Interviewer: The site on this target, a bacterial DapH/DapD/GlmU-related protein, is marked by an arginine with an aspartate right beside it. Here are the sequences, each chain numbered straight through from its first residue.

Target: MGTSERRAGNGTAKSITIGNGCWIGAKSIILGGVSVGPGSVVAAGSIVTRDVPANVLVAGVPAKIKKSLS

Starting antibody, heavy and light variable domains: VH: EVHLLESGGNLVQPGGSLRLSCAASGFTINNYYMSWVRQAPGKGLEWVSGVRQLTDKTDYADAVKGRFTITRDNSKNTLYLQMNSLRAEDTAIYYCAKLTRNIESSDNVSWGQGTLVTVSS VL: DIQMTQSPSSLSASVGDRVTITCQASQDIDDDLAWYQQKPGKAPELRIYDATNLLTGVPSRFSGSGSGTDFTFTISSLQPEDIATYYCQQYYSYTFTFGPGTKVDIK

Predicted complex (target, then binder):
């Protein structure tokens, strides 16, 4: 359920890269151009504005690493 | 344990080329933002270039754009910096670094010991 | 690009003195600021992240404060092993700029 929503102008949507085995919480937003590393969890309601490394939990607005999952 | 080992630093003439290597162990470099950071003798730290996790997107400092190319070889878990059109001001110790925009612990940031590049006639 | 400045460029203090280093960003970077310690001939070592968070294992005499554009690094009681150059570094953007450094010596 992770979706990216942005105001469109003259630009183009940037891709999102989601690694294997991620869990993307409900109502979270992942900005264009962001990658989420494998095995990571994005907590519900989070806004992910920067790359998330592998095997971590991120949460918040903006999302920050909360703990290692590995 | 995480380890970064740079190699390939050498004495080179202005206008010459050199390729630096950084062998990584203890982690998969594709899963992290990998960078080169340099330090000229007696000077401060200067970020040079990085390659983003999971993609081939790259970032360069203005001083090296068009002359340097960062690449990542995932099969060898090795980061490279191809340096062309070298100038005297490129003389520095070049560090390989695992840097990130998300820090929670010491595991998120790692530095190698550096390799010296000298550009001089 | 985000420009980082530091003050002072160098300082000398006695063992036991309180040392303060400031860092300023050219734009609001929230708390995306790290402080590194670099001893001569060694790679930089992370000491503080997110402006205020002390990395595990770093002595409690080190602290950081600030957010937005103005940041402070403090050593509450300077020790001989703290002789080093200290750098702030922003990680708000992917062009990870460093401050010019502050050299700390013991007089």
């Amino acid at each position: 359920m992770g979706t990216s929503e942005r105001r469109a102008g003259n630009g183009t949507a940037k891709s999102i890269t989601i690694g294997n085995g991620c869990w993307i919480g409900a109502k979270s937003i992942i900005l264009g151009g962001v990658s989420v590393g494998p095995g990571s969890v994005v907590a519900a309601g989070s806004i992910v504005t920067r790359d998330v490394p592998a095997n971590v939990l991120v949460a918040g607005v903006p999302a920050k690493i909360k703990k290692s999952l590995s | 344990e995480v380890h970064l080992l740079e190699s390939g630093g050498n004495l080179v003439q202005p206008g010459g080329s050199l390729r630096l290597s950084c062998a990584a162990s203890g982690f998969t470099i594709n899963n992290y933002y990998m960078s080169w950071v340099r330090q000229a003798p007696g000077k401060g730290l200067e970020w040079v270039s990085g390659v983003r996790q999971l993609t081939d997107k790259t970032d360069y400092a203005d001083a090296v754009k068009g002359r340097f190319t960062i690449t990542r070889d995932n099969s060898k878990n090795t980061l490279y910096l191809q340096m062309n059109s070298l100038r005297a001001e490129d003389t520095a110790i070049y560090y390989c670094a695992k840097l990130t925009r998300n820090i929670e612990s010491s595991d998120n940031v790692s530095w190698g010991q550096g390799t010296l590049v000298t550009v001089s006639s | 690009d985000i420009q980082m400045t530091q003050s002072p460029s160098s300082l000398s203090a006695s063992v036991g003195d309180r040392v303060t280093i400031t860092c300023q960003a050219s734009q609001d970077i929230d708390d995306d600021l790290a402080w590194y310690q670099q001893k001569p001939g060694k790679a930089p070592e992370l000491r503080i992240y997110d402006a205020t968070n002390l990395l595990t294992g770093v002595p409690s005499r080190f602290s950081g404060s600030g957010s937005g554009t103005d940041f402070t690094f403090t050593i509450s009681s300077l020790q001989p092993e703290d002789i080093a150059t200290y750098y702030c570094q922003q990680y708000y953007s992917y062009t990870f700029t460093f401050g010019p450094g502050t050299k700390v010596d013991i007089k």

What surrounds that arginine at the outset?

Designer: The arginine is R50 and the aspartate D51; residues without a prefix are the target's, while H: and L: mark the antibody's chains. L:D32 forms a salt bridge with R50, but H:R101 brings a like charge close to it. L:Y94 hydrogen-bonds to D51. Nearby, L:D31 and L:D50 pair with K64, H:N102 and H:E104 meet I65, and H:N31, H:Y32, H:Q53 and H:L54 cover a stretch running from T17 through S35 and P38 to P53 and A54. Every structure and every verdict on binding here is a computer's prediction; none comes from an experiment.

Interviewer: The first step pairs H:Q53M, in CDR-H2, with L:Y92L, in CDR-L3. How does it fare?

Designer: It is disfavored by the calculation, so the baseline stays. H:Q53 hydrogen-bonds through its side chain to S35 and to the backbones of S35 and V52. Methionine cannot replace those bonds, which may matter, but the model finds no reliable placement for the new complex. L:Y92 only grazes R50, and the two mutations can't be separated.

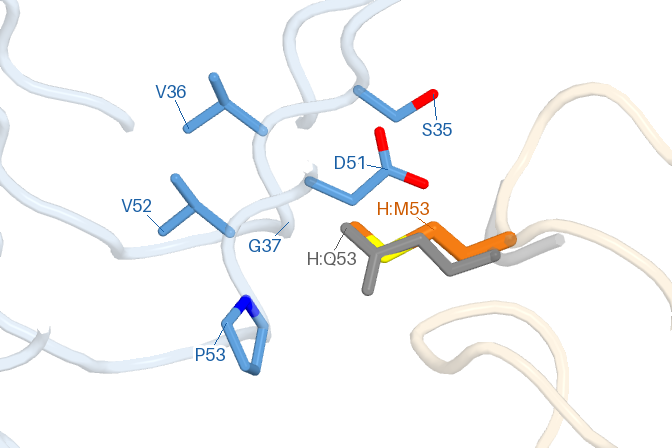
Close-up of H:Q53M, old side chain gray and new one orange, with the target's S35, V36, G37, D51, V52 and P53 in blue. Throughout, dashed lines are the polar contacts of just the one model drawn; a bond that most other predictions lack is treated as absent in the text.

Interviewer: Next, H:Q53L alone.

Designer: This one is favored by the calculation and becomes the baseline. The glutamine's side-chain bonds go, yet H:L53 packs on S35 and D51 while its backbone hydrogen-bonds to S35. My inference is that a nonpolar side chain gives up water more cheaply here. H:Y32 also gains A54, although H:N102 loses its bond to the backbone of I65.

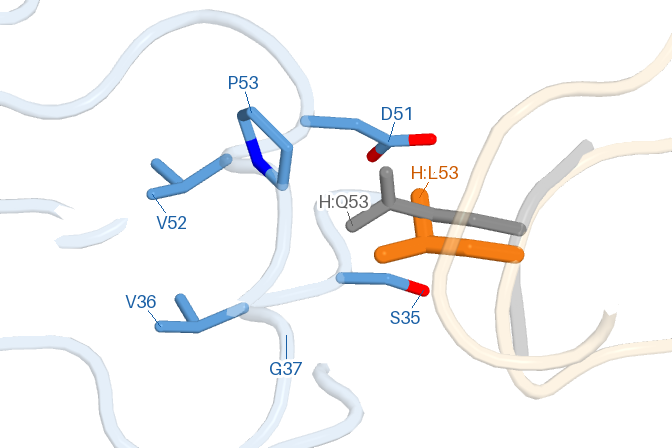
H:Q53L with the target's S35, V36, G37, D51, V52 and P53.

Interviewer: Then H:I103F in CDR-H3 with L:Y94T in CDR-L3?

Designer: Strongly disfavored by the calculation; the baseline holds. L:Y94 packs on D51 and hydrogen-bonds to it, backbone included. Threonine is smaller and has no aromatic ring, so it probably covers less of D51. H:I103 has only a faint contact with I65, and with no trustworthy pose the blame stays shared.

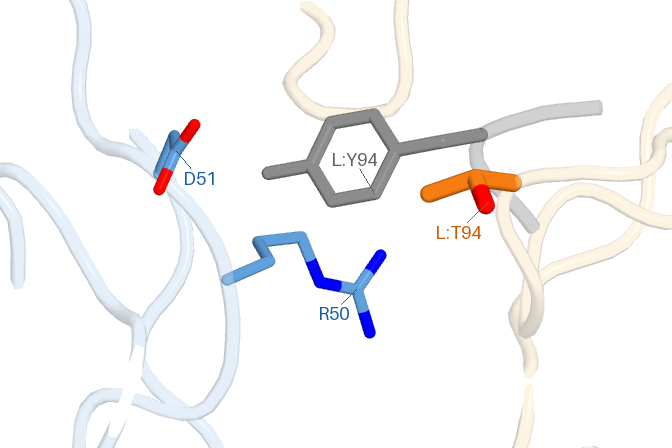
L:Y94T beside the target's R50 and D51.

Interviewer: What about H:L54N in CDR-H2 together with L:Y94L?

Designer: That pair is strongly disfavored by the calculation, and the baseline is unchanged. H:L54 packs on T17, S35 and P38, where a polar asparagine likely makes a poorer nonpolar contact. L:Y94L also removes the hydroxyl that can bond to D51. The model can't place this variant securely, so neither loss can be singled out.

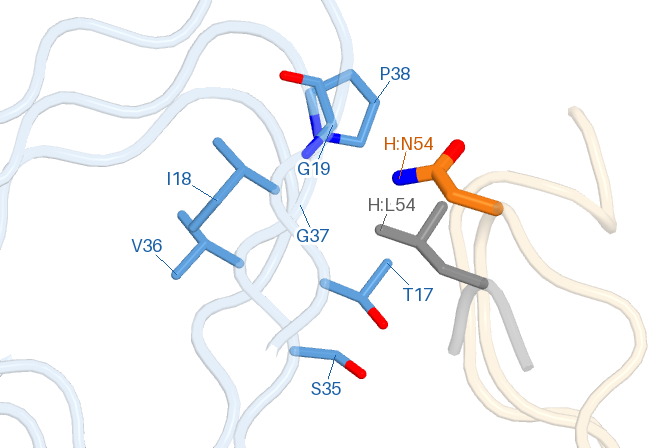
H:L54N with the target's T17, I18, G19, S35, V36, G37 and P38.

Interviewer: H:L53Y, by itself?

Designer: It is strongly disfavored by the calculation, and here a single mutation carries the whole result. The baseline keeps H:L53, which packs on S35 and D51. Tyrosine is bulkier, and perhaps there isn't room for it; the predicted pose is too uncertain to show more.

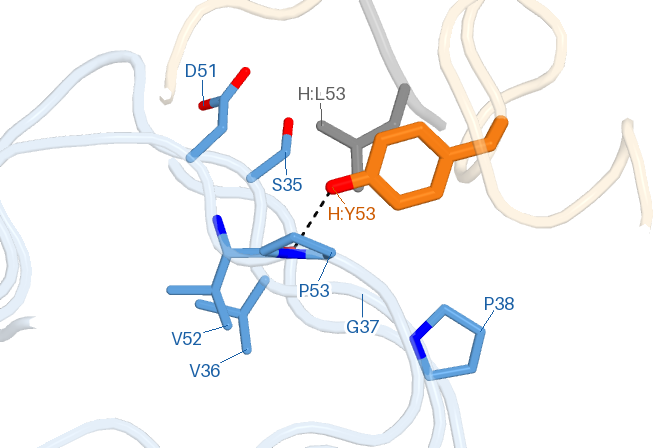
H:L53Y with the target's S35, V36, G37, P38, D51, V52 and P53.

Interviewer: Now H:N31D in CDR-H1 and H:N102L in CDR-H3.

Designer: Together they are favored by the calculation and form the new baseline. H:D31 keeps the asparagine's contacts with P38 and A54. H:N102 packs on R50, P53 and I65 and bonds to the backbone of D51; H:L102 gives up that bond and P53 but gains V52. Leucine plausibly suits nonpolar V52 and I65, though the step doesn't isolate it.

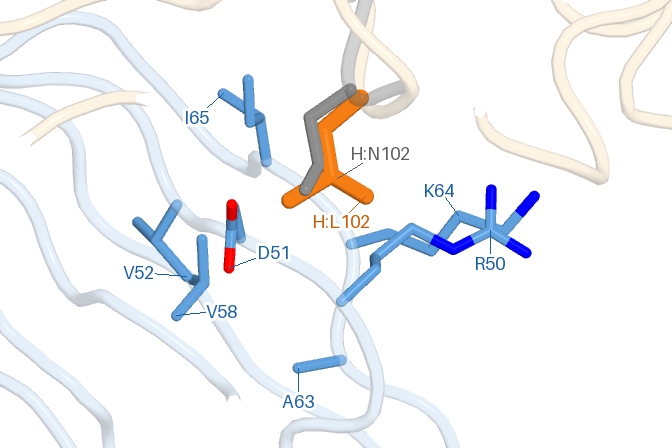
H:N102L with the target's R50, D51, V52, V58, A63, K64 and I65.

Interviewer: H:I103L comes with L:D32G, in CDR-L1. The outcome?

Designer: Strongly disfavored by the calculation, so both are dropped. L:D32 has salt bridges with R50 and K64; glycine merely grazes R50. With no side chain, it probably leaves that surface uncovered. L:D31 picks up a salt bridge with R50, but L:Y94 loses its bond to the backbone of D51. H:103 touches I65 only lightly either way.

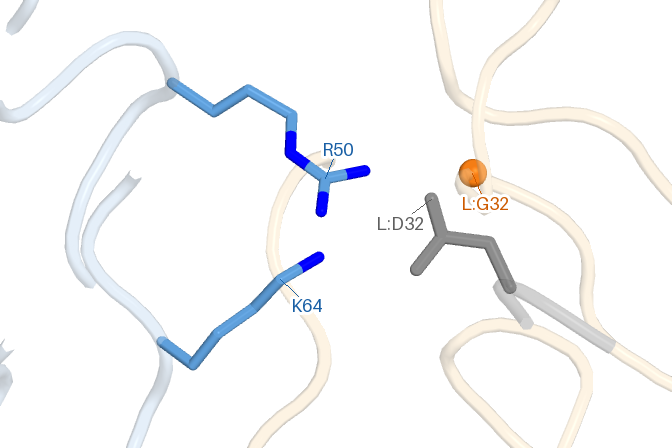
L:D32G beside the target's R50 and K64.

Interviewer: And L:D32E with L:Y94R?

Designer: Disfavored by the calculation; the baseline remains. L:E32 keeps both salt bridges, and L:R94 forms one with D51 in place of the tyrosine's packing and hydrogen bonds. H:L102 gains P53, while H:R101 loses its backbone bond to R50. The charges look well matched, so the contacts don't really explain the result.

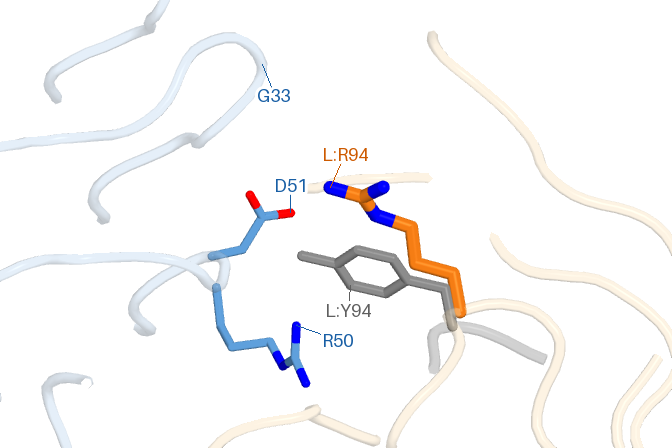
L:Y94R with the target's G33, R50 and D51.

Interviewer: Three at once: H:Y32M, H:R101W and L:Y92E.

Designer: The set is strongly disfavored by the calculation and goes no further. H:Y32 packs on P53 and A54, and H:R101 packs on R50 while its backbone bonds there. Tryptophan removes the like charge near R50 but adds bulk, which may be hard to fit. The prediction settles on no clear arrangement, so the three can't be told apart.

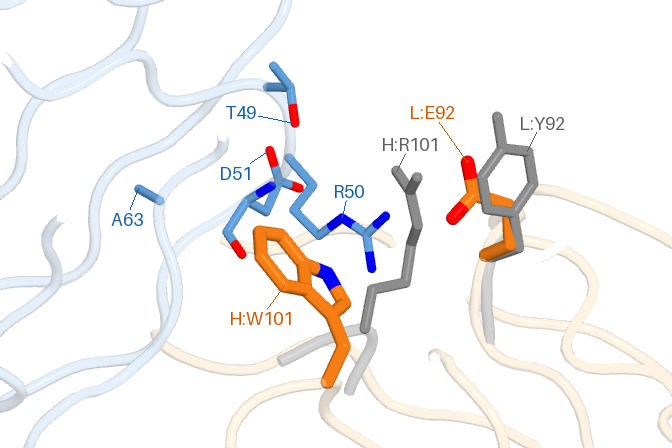
H:R101W and L:Y92E, laid onto the earlier design's pose, with the target's T49, R50, D51 and A63.

Interviewer: How about H:L53H alongside H:N108Q?

Designer: It's strongly disfavored by the calculation, leaving the baseline alone. Histidine is more polar than H:L53, and likely a poorer match for the packing on S35 and D51. H:N108 has little contact, just a light one with I65. Again the pose is unreliable, and the pair is tested only together.

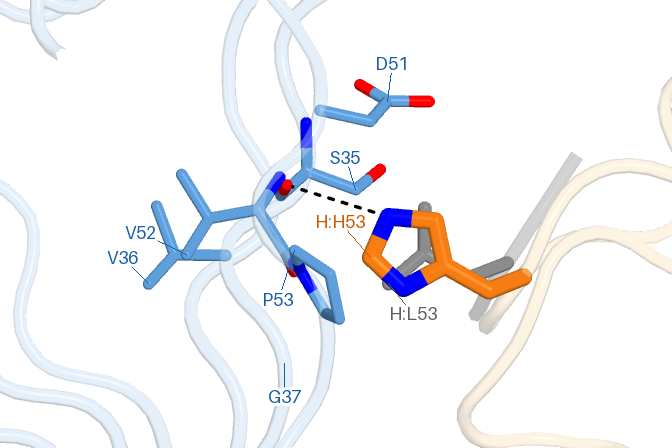
H:L53H with the target's S35, V36, G37, D51, V52 and P53.

Interviewer: H:L54Y and H:L102P?

Designer: Strongly disfavored by the calculation, and not carried forward. H:L54 packs on T17 and S35; H:L102 packs on R50, V52 and I65. Tyrosine is larger than leucine and may crowd its spot, while proline is smaller than the leucine it replaces. Without a dependable pose, the fault could lie with either.

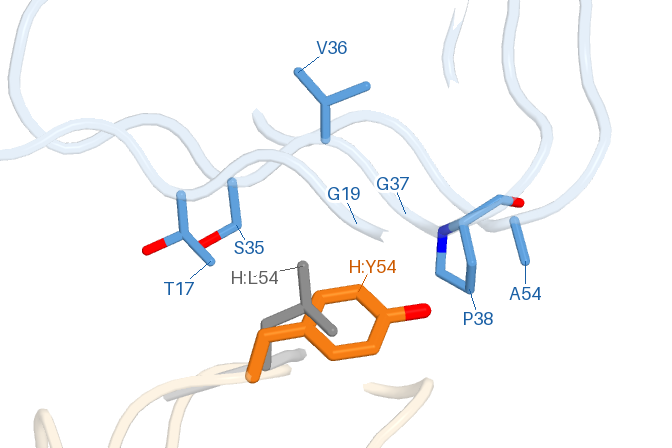
H:L54Y with the target's T17, G19, S35, V36, G37, P38 and A54.

Interviewer: Then H:Y33L in CDR-H1 with L:D32P in CDR-L1.

Designer: The pair is favored by the calculation and becomes the baseline. L:D32 gives up its salt bridges with R50 and K64, and L:P32 packs on R50 instead. Proline still offers a nonpolar surface to the arginine's side chain, which may be enough. H:R101 no longer sits like-charged against R50, but L:Y94 loses its bond to the backbone of D51. Residue H:33 has no steady contact before or after, so its share is unknown.

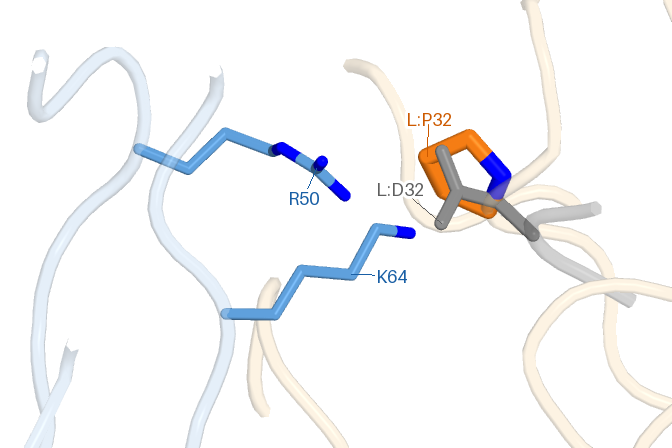
L:D32P beside the target's R50 and K64.

Interviewer: H:T55S, L:P32W and L:Y92D together?

Designer: Neither favored nor disfavored by the calculation, so the baseline stands. L:W32 packs on R50 and K64, and L:D92 adds a salt bridge with R50. Against that, H:S55 loses T17, L:Y94 stops packing on D51, and H:R101 is again like-charged beside R50. Gains and losses may simply offset.

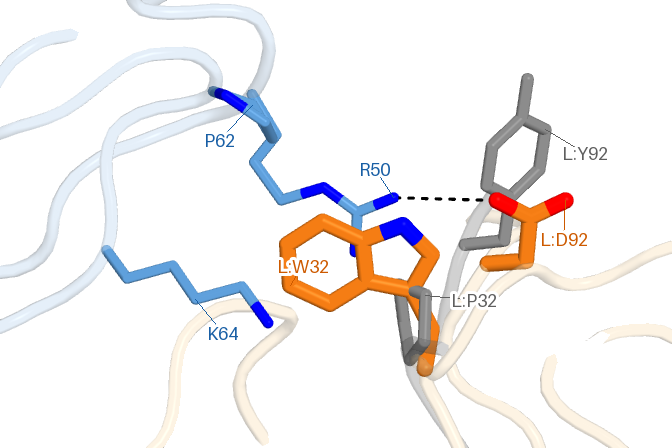
L:P32W and L:Y92D with the target's R50, P62 and K64.

Interviewer: Next come H:R101Q and H:E104R, both in CDR-H3.

Designer: They are favored by the calculation and join the baseline. H:Q101 keeps the packing and backbone bond at R50, and its side chain adds a hydrogen bond to the backbone of D51. An uncharged polar side chain plausibly suits this spot beside an arginine. H:R104 packs on I65 as the glutamate does, and its contribution isn't isolated.

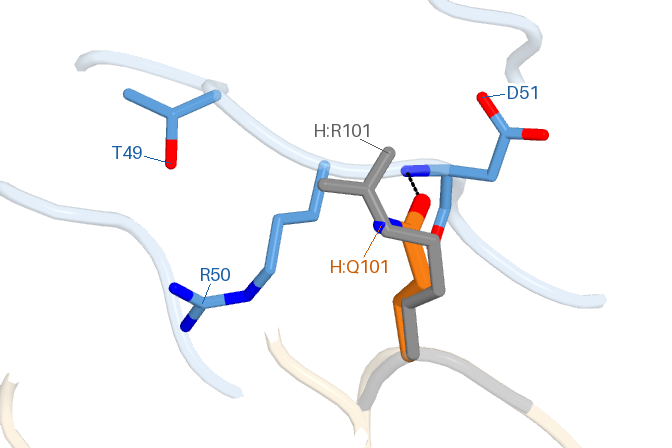
H:R101Q with the target's T49, R50 and D51.

Interviewer: H:N30S, H:T100S and L:Y94R?

Designer: This step is favored by the calculation and sets the new baseline. L:R94 forms a salt bridge with D51 and hydrogen-bonds to the backbone of G33; opposite charges offer a likely reason. Yet the same arginine is disfavored earlier, beside L:D32E on another baseline, so its value seems to depend on context. H:30 has no steady contact, and H:100 only skims P53.

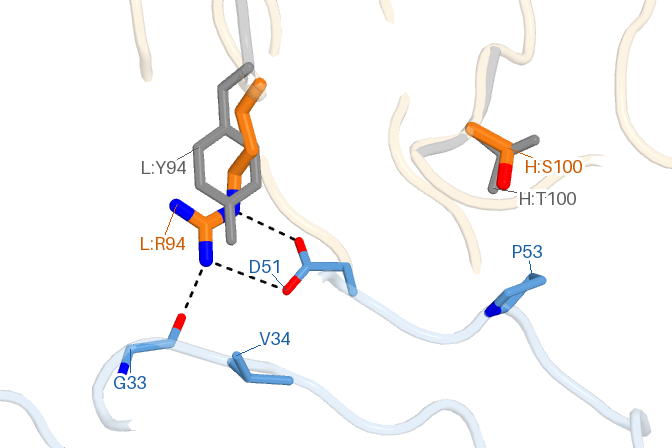
L:Y94R and H:T100S with the target's G33, V34, D51 and P53.

Interviewer: H:Q101H, on its own?

Designer: Disfavored by the calculation; glutamine stays. H:H101 still packs on R50 but loses both hydrogen bonds, to R50 and to the backbone of D51, and that loss is the likely reason. H:R52 takes over the contacts with D51 and G33 as L:R94 lets go of them.

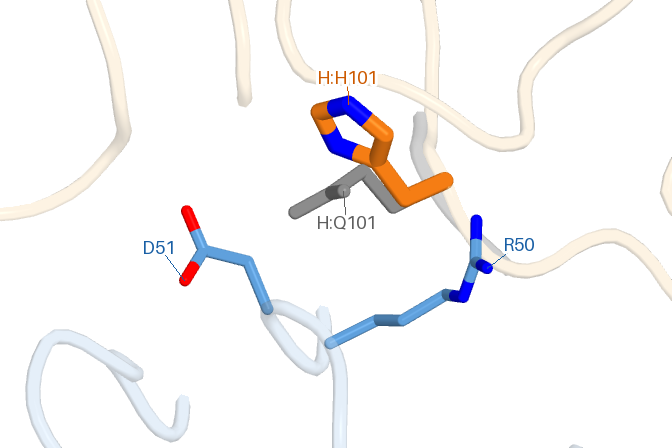
H:Q101H beside the target's R50 and D51.

Interviewer: And L:Y91L with L:R94V?

Designer: Also disfavored by the calculation, so the baseline is kept. Uncharged valine can't pair with D51 and only brushes it. H:R52 again picks up D51 and G33, but H:Q101 loses its backbone bond to R50 and H:L102 loses P53. L:91 grazes R50 either way, so L:R94V is the likelier cause, though not a proven one.

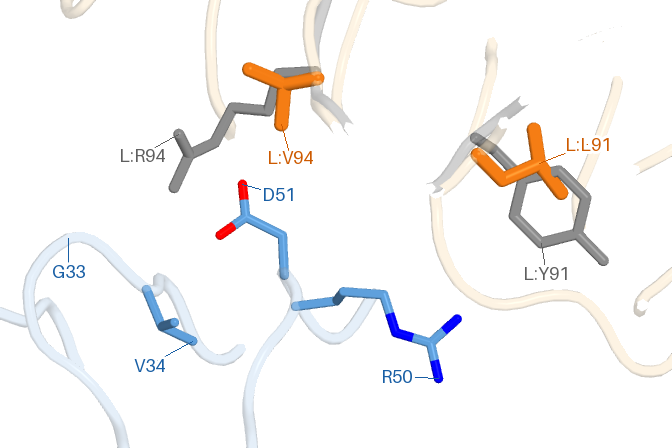
L:R94V and L:Y91L with the target's G33, V34, R50 and D51.

Interviewer: Which design stands at the end?

Designer: The one set by H:N30S, H:T100S and L:Y94R, with the earlier favored mutations beneath them. It is strongly favored by the calculation over the starting antibody, with a confidently predicted interface.

Final design, heavy and light variable domains: VH: EVHLLESGGNLVQPGGSLRLSCAASGFTISDYLMSWVRQAPGKGLEWVSGVRLLTDKTDYADAVKGRFTITRDNSKNTLYLQMNSLRAEDTAIYYCAKLSQLIRSSDNVSWGQGTLVTVSS VL: DIQMTQSPSSLSASVGDRVTITCQASQDIDDPLAWYQQKPGKAPELRIYDATNLLTGVPSRFSGSGSGTDFTFTISSLQPEDIATYYCQQYYSRTFTFGPGTKVDIK

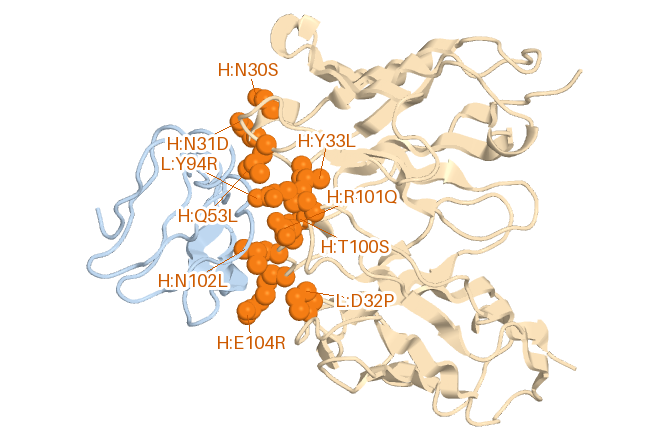
The whole final complex, target pale blue and binder pale orange, with side chains that differ from the start as orange spheres.

Interviewer: So what does this target want from a binder?

Designer: The predictions favor these choices. At H:53, use leucine against S35 and D51; it beats glutamine and tyrosine in single swaps. Keep leucine at H:54 near T17, since asparagine and tyrosine both fail there, though always in company. Leucine at H:102 suits R50, V52, P53 and I65, but it arrives with H:N31D.

Around R50, favor glutamine at H:101; histidine alone is worse. At L:32 a salt bridge isn't essential: proline does well in its pair, whereas glycine's pair does badly. For D51, arginine at L:94 is the best choice on the final baseline, with its context dependence in mind. Keep L:D31 and L:D50 facing K64, a sensible charge match that no step tests.

Avoid bulk at H:53, and be wary of polar or oversized replacements at H:54 and small or uncharged ones at L:94.